A glutamate set among methionines is the most distinctive residue at this site on ribosomal RNA large subunit methyltransferase H from Bradymonadales, offering a charged group beside a greasy surface. The binder is a 65-residue minibinder. Every structure and outcome here is a computational estimate, and none has been measured.

Target sequence: MKISVVAVGKMREGRLGELAREYRERLAHHLPVEDIEVREARVSGHDVAGALAEEAEAMRKVTPEGALTIAMMEGGKQIDSHQLAEWMDEWMVSGQRHVVFYIGSAHGLDRPLCRESQRRLSLSKMTFPHEMARMMLWEQLYRAMTIIRGEPYHK

Starting binder: GGLSEEEIREAQQEGQLLYMDYAEAPLELERNNTPANYPRYRRNYEEARAAYDRFMADFERRQRQ

Here is the predicted structure of the unmutated complex.
């Protein structure tokens, strides 16, 4: 199983980016991972929907055929670390080849992309900036893996 | 009840800092996992986790009211 995080825009350098890289590298010791950035589309006038659709097309182009797709969004299903671990374990046992998480820009994800994704998730009751959400996702994926493997990850 | 737009923005900034501390603390504990250092770094991690948990509980309570 390979996990890809496909996000709009670049991760800024600094503490947040360092934490995201650290957790991504830790997860990479357990399974193949990919961190793909697609370009943030310019909002022309007030056409946010058009910009999001452009970003979504770029995201679809990097998504392998047959991937299990997960849209990270406000209003998605909220799950805790044990539930995420249960999902990841099920994916590994069932032989899922590709799992792709989508993270949008500050404007969110294209609504059609969210609807066509197999799952819609939220990792927090508070809506965080998208770059923070990227770091949180890598940390939560690593935490879920340590739960699956029974490794201590300081409770 | 409820929070103003400014209060939500301030909460998001504080929540981000607290989560980053919580995410960083277990890494620091692993890097300093010796008998001499473990008690201090363990305490730092427990405190960071507790601070984030209390913050989120308080945010949820304030948002509901």
């Amino acid at each position: 199983m390979k996990i890809s995080v496909v996000a709009v825009g670049k991760m800024r350098e600094g503490r947040l980016g360092e934490l995201a890289r650290e957790y991504r590298e830790r997860l990479a010791h357990h399974l193949p991972v990919e961190d793909i950035e697609v370009r943030e589309a310019r909002v022309s006038g007030h056409d946010v929907a058009g910009a999001l659709a452009e970003e979504a097309e770029a995201m679809r182009k990097v998504t392998p055929e047959g991937a299990l797709t997960i849209a990270m969004m406000e209003g998605g299903k909220q799950i805790d670390s044990h539930q995420l671990a249960e999902w990841m374990d099920e994916w590994m046992v069932s032989g899922q080849r590709h799992v792709v998480f989508y993270i949008g820009s500050a404007h969110g994800l294209d609504r059609p992309l969210c609807r066509e994704s197999q799952r819609r998730l939220s990792l927090s009751k508070m809506t965080f900036p998208h770059e923070m959400a990227r770091m949180m996702l890598w940390e939560q994926l690593y935490r879920a893996m340590t739960i699956i493997r029974g490794e201590p990850y300081h409770k | 009840g409820g929070l103003s737009e400014e209060e939500i923005r301030e909460a998001q900034q504080e929540g981000q800092l607290l989560y980053m501390d919580y995410a960083e603390a277990p890494l620091e504990l692993e890097r300093n996992n010796t008998p001499a250092n473990y008690p201090r770094y363990r305490r730092n991690y427990e405190e960071a986790r507790a601070a984030y948990d209390r913050f989120m509980a308080d945010f949820e309570r304030r948002q509901r009211q």

That glutamate, the target's Glu139, hydrogen-bonds to binder Tyr19. The binder's first helix lies across the target's helices, meeting methionines as well as the charged Arg15, Glu22 and Arg26. Its second helix reaches the target's loops around Met126 and His154. Each variant is made from, and compared with, the working design, meaning the best binder so far.

Q: What happens with L27R, in the binder's first helix?

A: It is predicted to be very damaging. Binder Leu27 rests against the target's Glu22, Tyr23 and Arg26, whereas the arginine variant cannot be placed reliably. Probably this spot needs a hydrophobic side chain against the ring and the carbon stems of the charged residues, and a positive charge beside target Arg26 suits it poorly. Leucine stays.

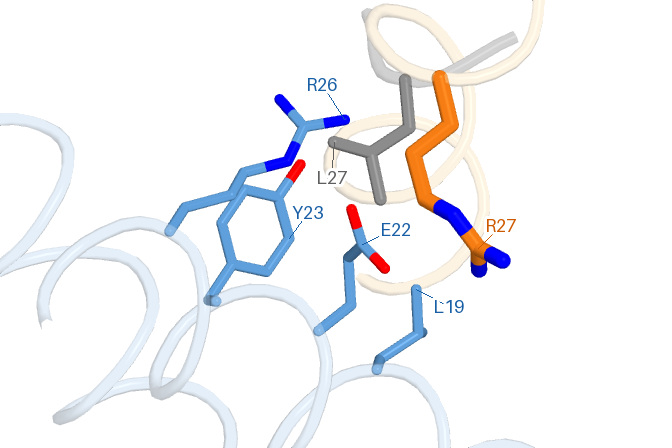
L27R is shown near target Glu22, Tyr23 and Arg26, with the old side chain gray, the new one orange and the target's residues blue. These views use one predicted model apiece and draw its polar contacts as dashes; the discussion ignores those that don't recur across predictions.

Q: How does the binder fare with E24R and E30D in the first helix, plus F55W and E60K in the second?

A: The modelled interface deteriorates, and the variant is dropped. Binder Glu24 forms a salt bridge with target Arg15; arginine puts a like charge there, and the bridge from binder Asp21 disappears too. The other mutated positions keep their contacts with the target's Arg26, Met126 and Lys125. Repulsion is a plausible cause, though it is not tested alone.

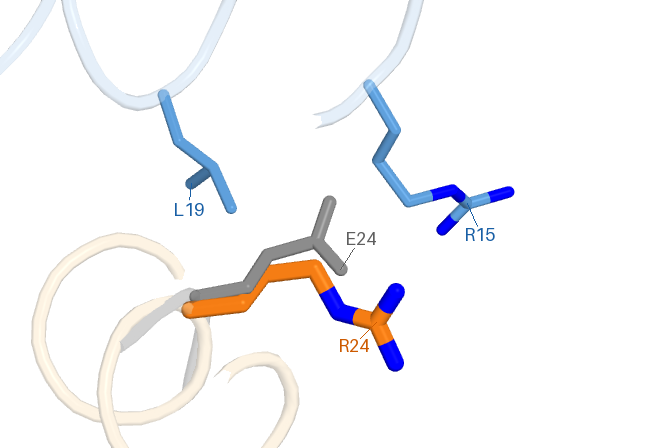
E24R is shown with target Arg15 and Leu19.

Q: Suppose the first helix takes A11V, Y19W and R31Y together?

A: This is expected to hurt badly. Binder Tyr19 lies against the target's Met132, Met135 and Met136 while hydrogen-bonding to Glu139 and Gln140. Binder Arg31 pairs with target Glu22, and binder Ala11 only grazes target Met126. The variant has no dependable binding arrangement and is discarded. Tryptophan's bulk and missing hydroxyl may matter, as may the charge removed at position 31.

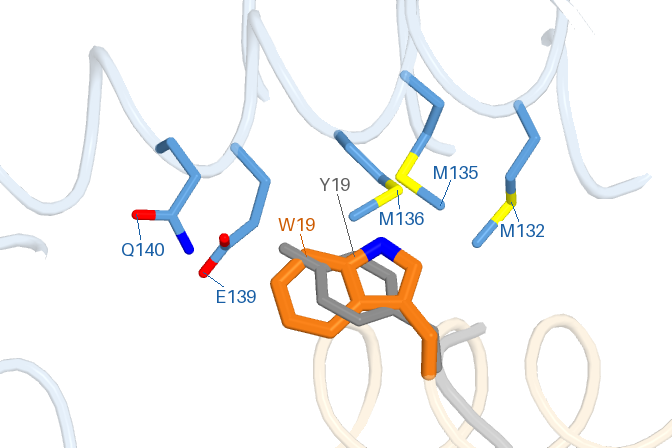
Y19W, overlaid on the earlier design's pose, is shown with target Met132, Met135, Met136, Glu139 and Gln140.

Q: And Y19S by itself?

A: It is predicted to destabilize the complex. Binder Ser19 merely brushes the target's Phe128 and Met132, giving up tyrosine's packing and hydrogen bonds. A hydroxyl alone seems insufficient: the ring both covers the methionines and carries that hydroxyl to its partners. Tyrosine is retained.

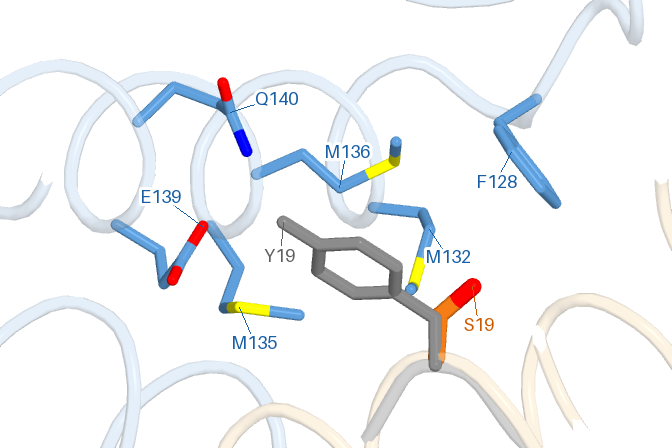
Y19S is shown among target Phe128, Met132, Met135, Met136, Glu139 and Gln140.

Q: What does D21N, in the first helix, do?

A: The modelled interface improves, and this becomes the working design. Binder Asp21's salt bridge with target Arg15 gives way to a hydrogen bond from the neutral amide. The contacts do not explain the gain, although with binder Glu24 already paired to that arginine, the aspartate's charge may be dispensable.

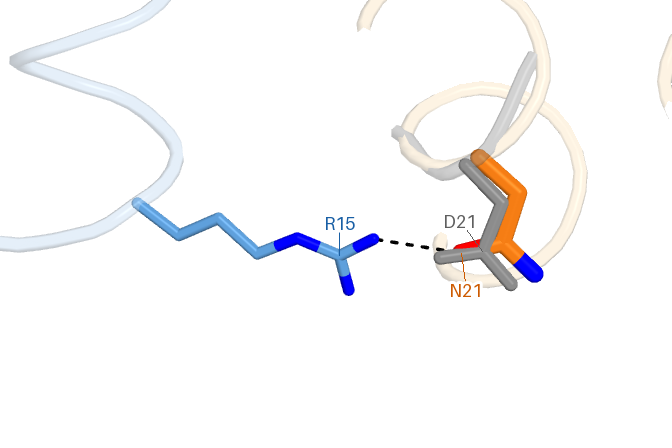
D21N is shown beside target Arg15.

Q: What comes of Q12S in the first helix, with R42L and E60F in the second?

A: The set is predicted to be tolerated, without enough change to be adopted. Binder Ser12 loses glutamine's packing on target Met126 and its hydrogen bond to the Thr127 backbone. Binder Leu42 rests on target Lys155 instead of bonding to its backbone, while binder Phe60 adds contact with target Met126. Gains and losses may cancel.

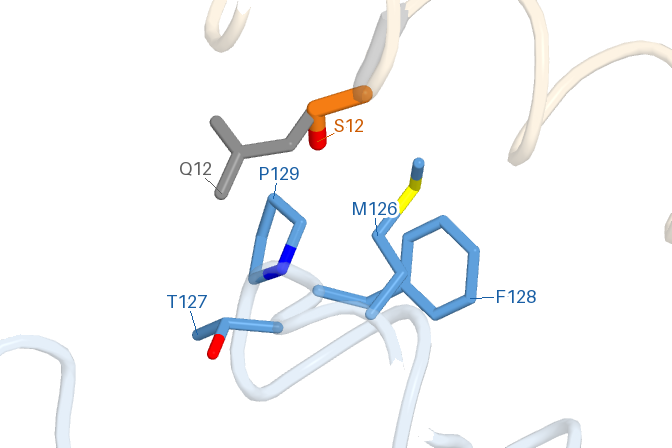
Q12S is shown with target Met126, Thr127, Phe128 and Pro129.

Q: How about Y45F, in the second helix?

A: Predicted binding is essentially unchanged. Binder Tyr45 hydrogen-bonds to the backbone of target Tyr153; phenylalanine, lacking the hydroxyl, leans on target Lys155 instead. That hydrogen bond appears optional when the ring remains. The working design stays as it is.

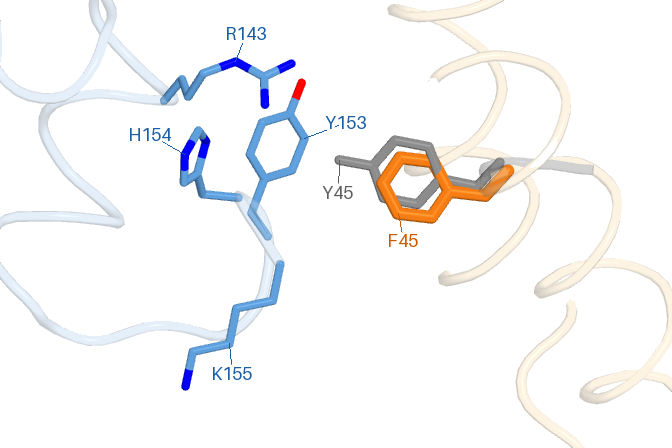
Y45F is shown with target Arg143, Tyr153, His154 and Lys155.

Q: What if Y22L in the first helix joins Y45R, Y52Q and F59Q in the second?

A: The combination is predicted to destabilize the complex severely, and is set aside. Beforehand, the binder's Tyr22 bonds to target Arg143, its Tyr45 to the target's Tyr153 backbone, and its Phe59 covers target Met126; binder Tyr52 makes only glancing contact. Afterwards no trustworthy complex emerges. Removing so much aromatic surface could weaken either the interface or the binder's own fold.

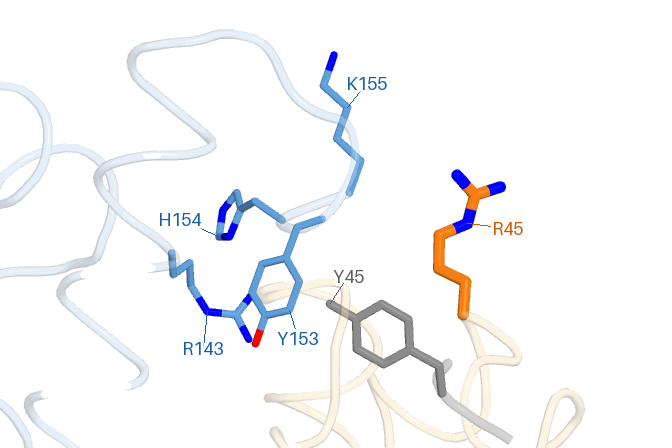
Y45R, superimposed on the earlier design's pose, is shown with target Arg143, Tyr153, His154 and Lys155.

Q: Where do Q12M, L27N and R31N in the first helix, with R49D in the second, lead?

A: They are expected to hurt greatly, so none is kept. In the working design, these binder positions engage the target's Met126 and Thr127, the helical patch of Glu22, Tyr23 and Arg26, and the Lys155 backbone. The variant's placement is too uncertain to read new contacts. A polar replacement for binder Leu27 echoes L27R, but the other mutations may share the blame.

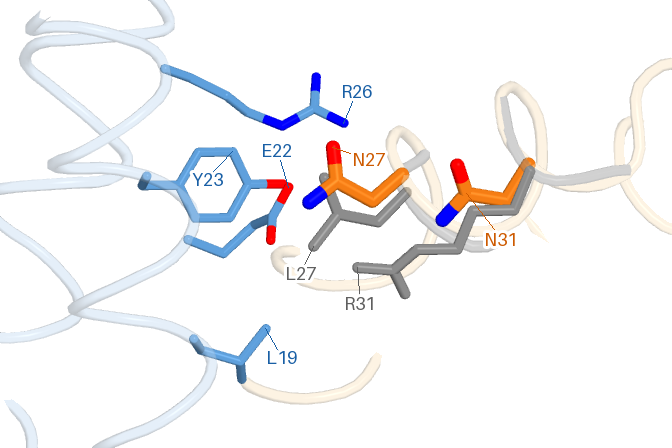
L27N and R31N, overlaid on the earlier design's pose, are shown with target Leu19, Glu22, Tyr23 and Arg26.

Q: What is the effect of E24H and E30N in the first helix, with F55Y in the second?

A: The modelled interface deteriorates sharply. Binder Glu24 and Glu30 form salt bridges with target Arg15 and Arg26, respectively, which their replacements scarcely reach. Binder Tyr55 also has less contact with target Met126 than phenylalanine does. Giving up both charge pairs at once may be the main cost. The variant is rejected.

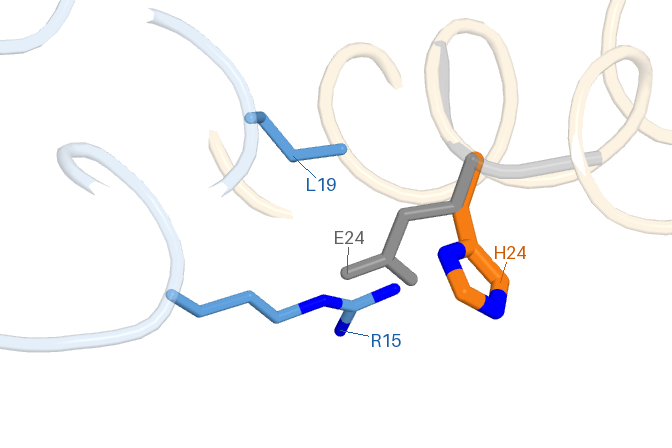
E24H is shown beside target Arg15 and Leu19.

Q: What about L17E and P26G in the first helix, with E46D in the second?

A: These are predicted to be advantageous, and all enter the working design. Binder Glu17 makes a salt bridge with target Arg15, which leucine hardly contacts. Binder Gly26 gives up proline's packing on target Tyr153, but nearby the binder's Ala23 settles against target Tyr23 and its Glu30 gains a hydrogen bond to target Tyr142. Binder Asp46 only skims target Lys155. The new charge pair may help, as may relieving a proline distortion in the helix; their shares cannot be separated.

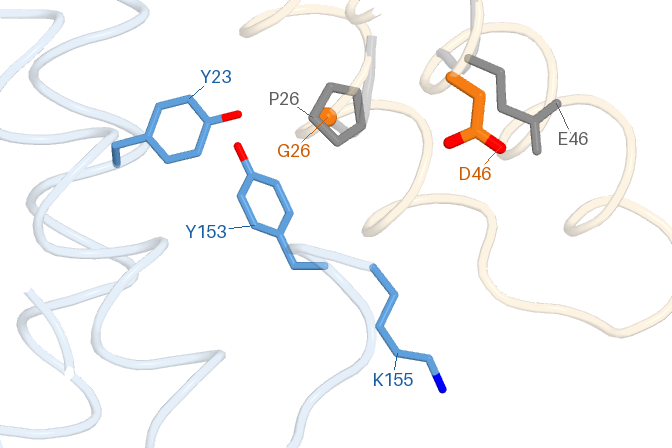
P26G and E46D are shown with target Tyr23, Tyr153 and Lys155.

Q: How does E24T, in the first helix, fare alone?

A: It is expected neither to help nor to hurt, and glutamate stays. Binder Thr24 hydrogen-bonds to target Arg15, replacing a salt bridge and losing the packing on target Leu19. A negative charge here is thus not essential, at least with binder Glu17 available to the same arginine.

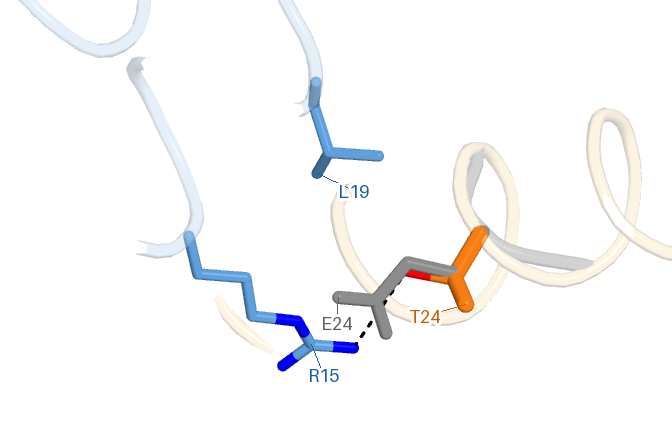
E24T is shown with target Arg15 and Leu19.

Q: Suppose G15L and Q16M in the first helix accompany Y45F and R49Q in the second?

A: Together they are predicted to stabilize the complex, and all are carried forward. Binder Leu15 covers the target's Met126 and Phe128, where glycine offers almost nothing. Binder Met16 keeps glutamine's contacts with target Phe128 and Met132 and adds Pro129. Binder Phe45 loses its hydrogen bonds but stays against target Tyr153, while binder Gln49 gives up a backbone bond to target His154 and removes a positive charge near target Arg143. Better hydrophobic coverage and less repulsion are both reasonable explanations.

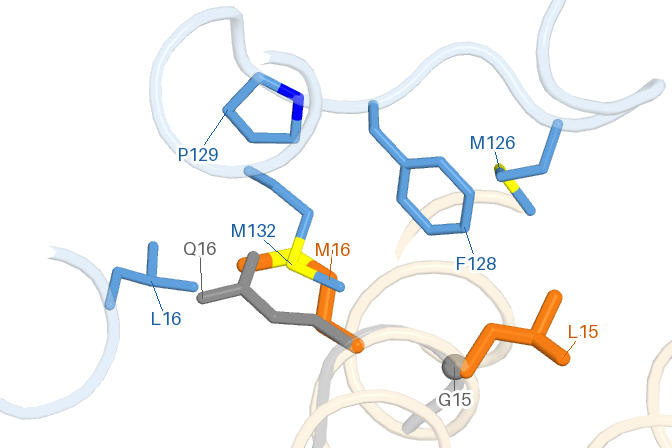
Q16M and G15L are shown with target Leu16, Met126, Phe128, Pro129 and Met132.

Q: What follows from L15A, N21S and R31K, all in the first helix?

A: The modelled interface holds about level, so the working design is unchanged. Binder Ala15 still reaches the target's Met126 and Phe128, suggesting that leucine's full bulk is unnecessary. Binder Ser21 loses the hydrogen bond to target Arg15, and binder Lys31 loses the salt bridge to target Glu22, perhaps offset by less repulsion from target Arg26.

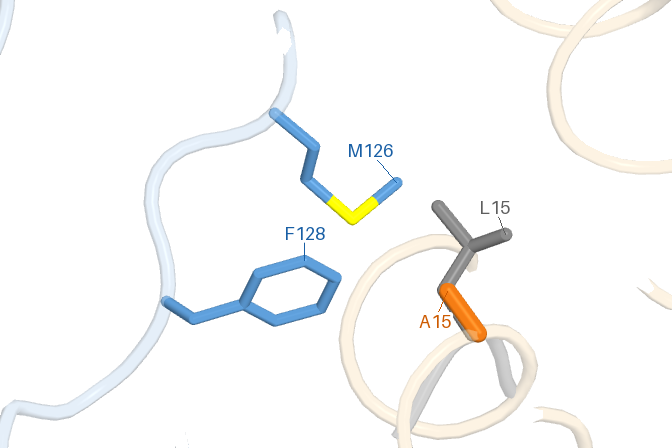
L15A is shown beside target Met126 and Phe128.

Q: What does A23H do in the first helix?

A: It is predicted to be highly damaging, and alanine remains. Binder Ala23 fits against the target's Leu19 and Tyr23, bonding to the latter through its own backbone. Histidine reaches further, to target Met135 and Glu139, but the binder's Gln12 and Met16 lose packing on the target loop around Phe128. The larger side chain probably shifts the helix out of its seat.

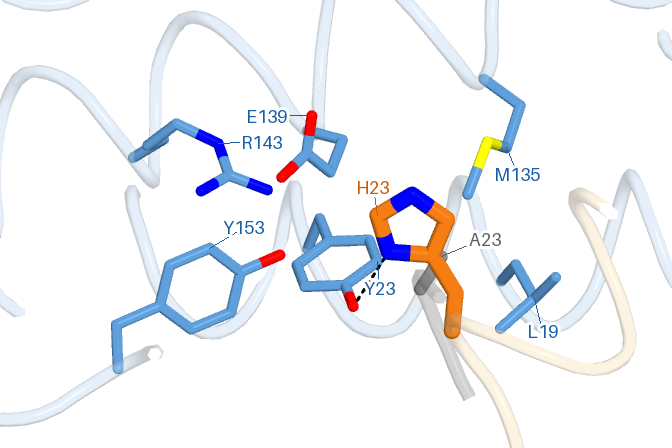
A23H is shown among target Leu19, Tyr23, Met135 and Glu139.

Q: How do Q12L and Y22F in the first helix, with F45S and Q63E in the second, turn out?

A: They are expected to hurt substantially and are left behind. Binder Leu12 keeps packing on the target's loop but cannot bond to its Thr127 backbone. Binder Phe22 loses tyrosine's hydrogen bonds to target Glu139 and Arg143, and binder Ser45 leaves target Tyr153 without that ring contact. Binder position 63 has no lasting contact either way. Since the Q12S variant tolerates losing the same backbone bond, suspicion falls more on Y22F and F45S.

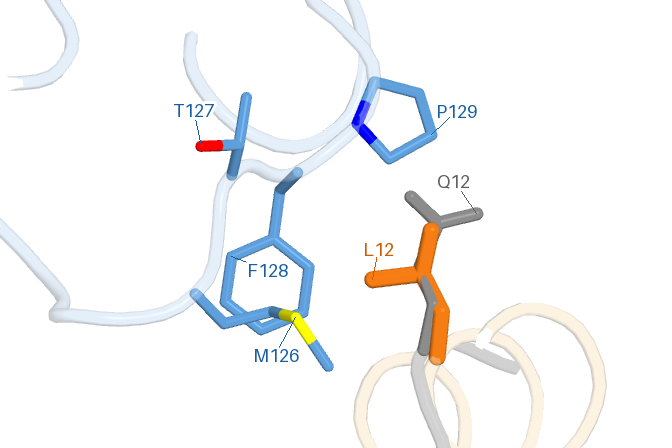
Q12L is shown with target Met126, Thr127, Phe128 and Pro129.

Q: What happens with E24D and R31A in the first helix, and R42L and F45I in the second?

A: A large destabilization of the complex is predicted, and the variant is not kept. The binder's Glu24 and Arg31 pair with target Arg15 and Glu22, while its Arg42 and Phe45 hold the target's loop from Pro152 to Lys155. No convincing placement is found for the variant, so new contacts cannot explain the result. Each position accepts a mutation in some earlier variant, so accumulated losses or these particular replacements may be responsible.

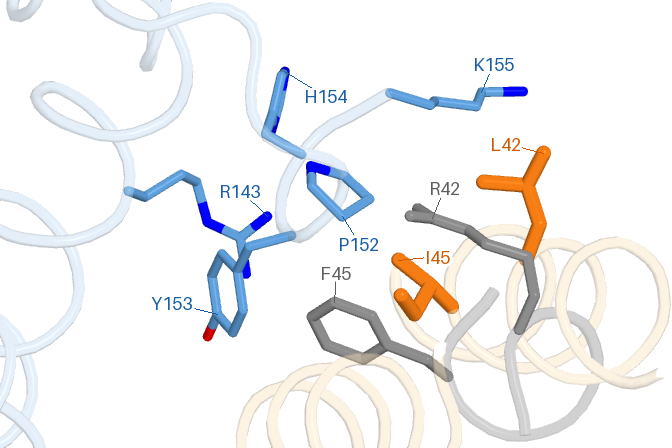
R42L and F45I, superimposed on the earlier design's pose, are shown with target Pro152, Tyr153, His154 and Lys155.

Q: What comes of M16S, A23F and G26A in the first helix, with Q49I in the second?

A: The modelled interface deteriorates greatly, leaving the working design in place. Binder Ser16 loses the target's Phe128 and Pro129. Binder Phe23 adds contacts with target Met135, Glu139 and His154, while binder Tyr19 loses its packing on that methionine and its bond to that glutamate. Binder Ala26 meets target His154, and binder Ile49 stays marginal. As with A23H, crowding at position 23 is a likely cause, though not isolated here.

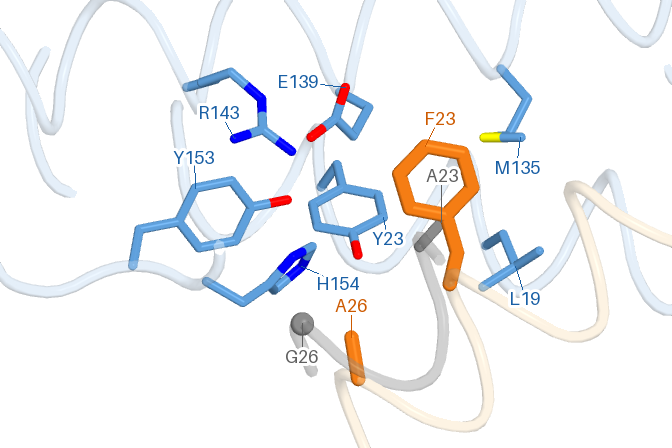
A23F and G26A are shown with target Leu19, Tyr23, Met135, Glu139 and His154.

The best design overall carries G15L, Q16M, L17E, D21N, P26G, Y45F, E46D and R49Q, and its confidently modelled interface is far better than the starting one.

Final binder: GGLSEEEIREAQQELMELYMNYAEAGLELERNNTPANYPRYRRNFDEAQAAYDRFMADFERRQRQ

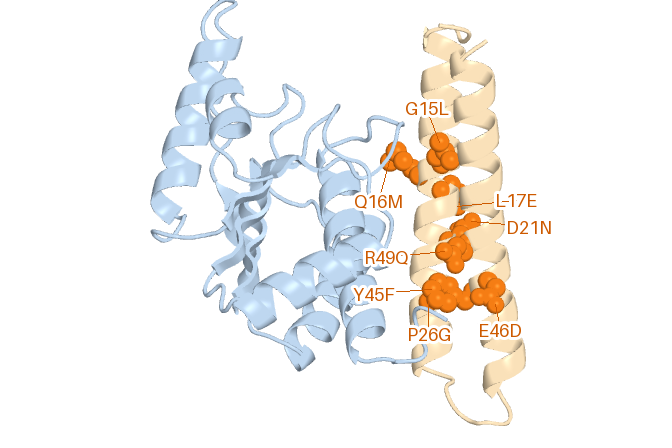
The whole final complex is shown with the target pale blue, the binder pale orange and the side chains that differ from the start as orange spheres.

The predictions favor a binder whose first helix carries most of the interface. The clearest preferences, each tested alone, are for binder Tyr19, spanning the target's methionines to reach Glu139 and Gln140; a small residue at binder position 23; and a hydrophobic leucine at binder position 27.

Evidence from combined mutations is less direct. It favors nonpolar side chains at binder positions 15 and 16 against target Phe128, a hydrogen-bonding tyrosine at 22, glycine over proline at 26, and a neutral glutamine at 49. Binder position 45 accepts either tyrosine or phenylalanine. Around this core, the models favor binder glutamates at 17 and 30 for the target's Arg15 and Arg26, with room for neutral hydrogen-bonding partners at binder positions 21 and 24.

The predictions argue against bulk at binder position 23, a short side chain at 19, charge or polarity at 27, a positive charge facing target Arg15, and stripping away several aromatic contacts or salt bridges at once.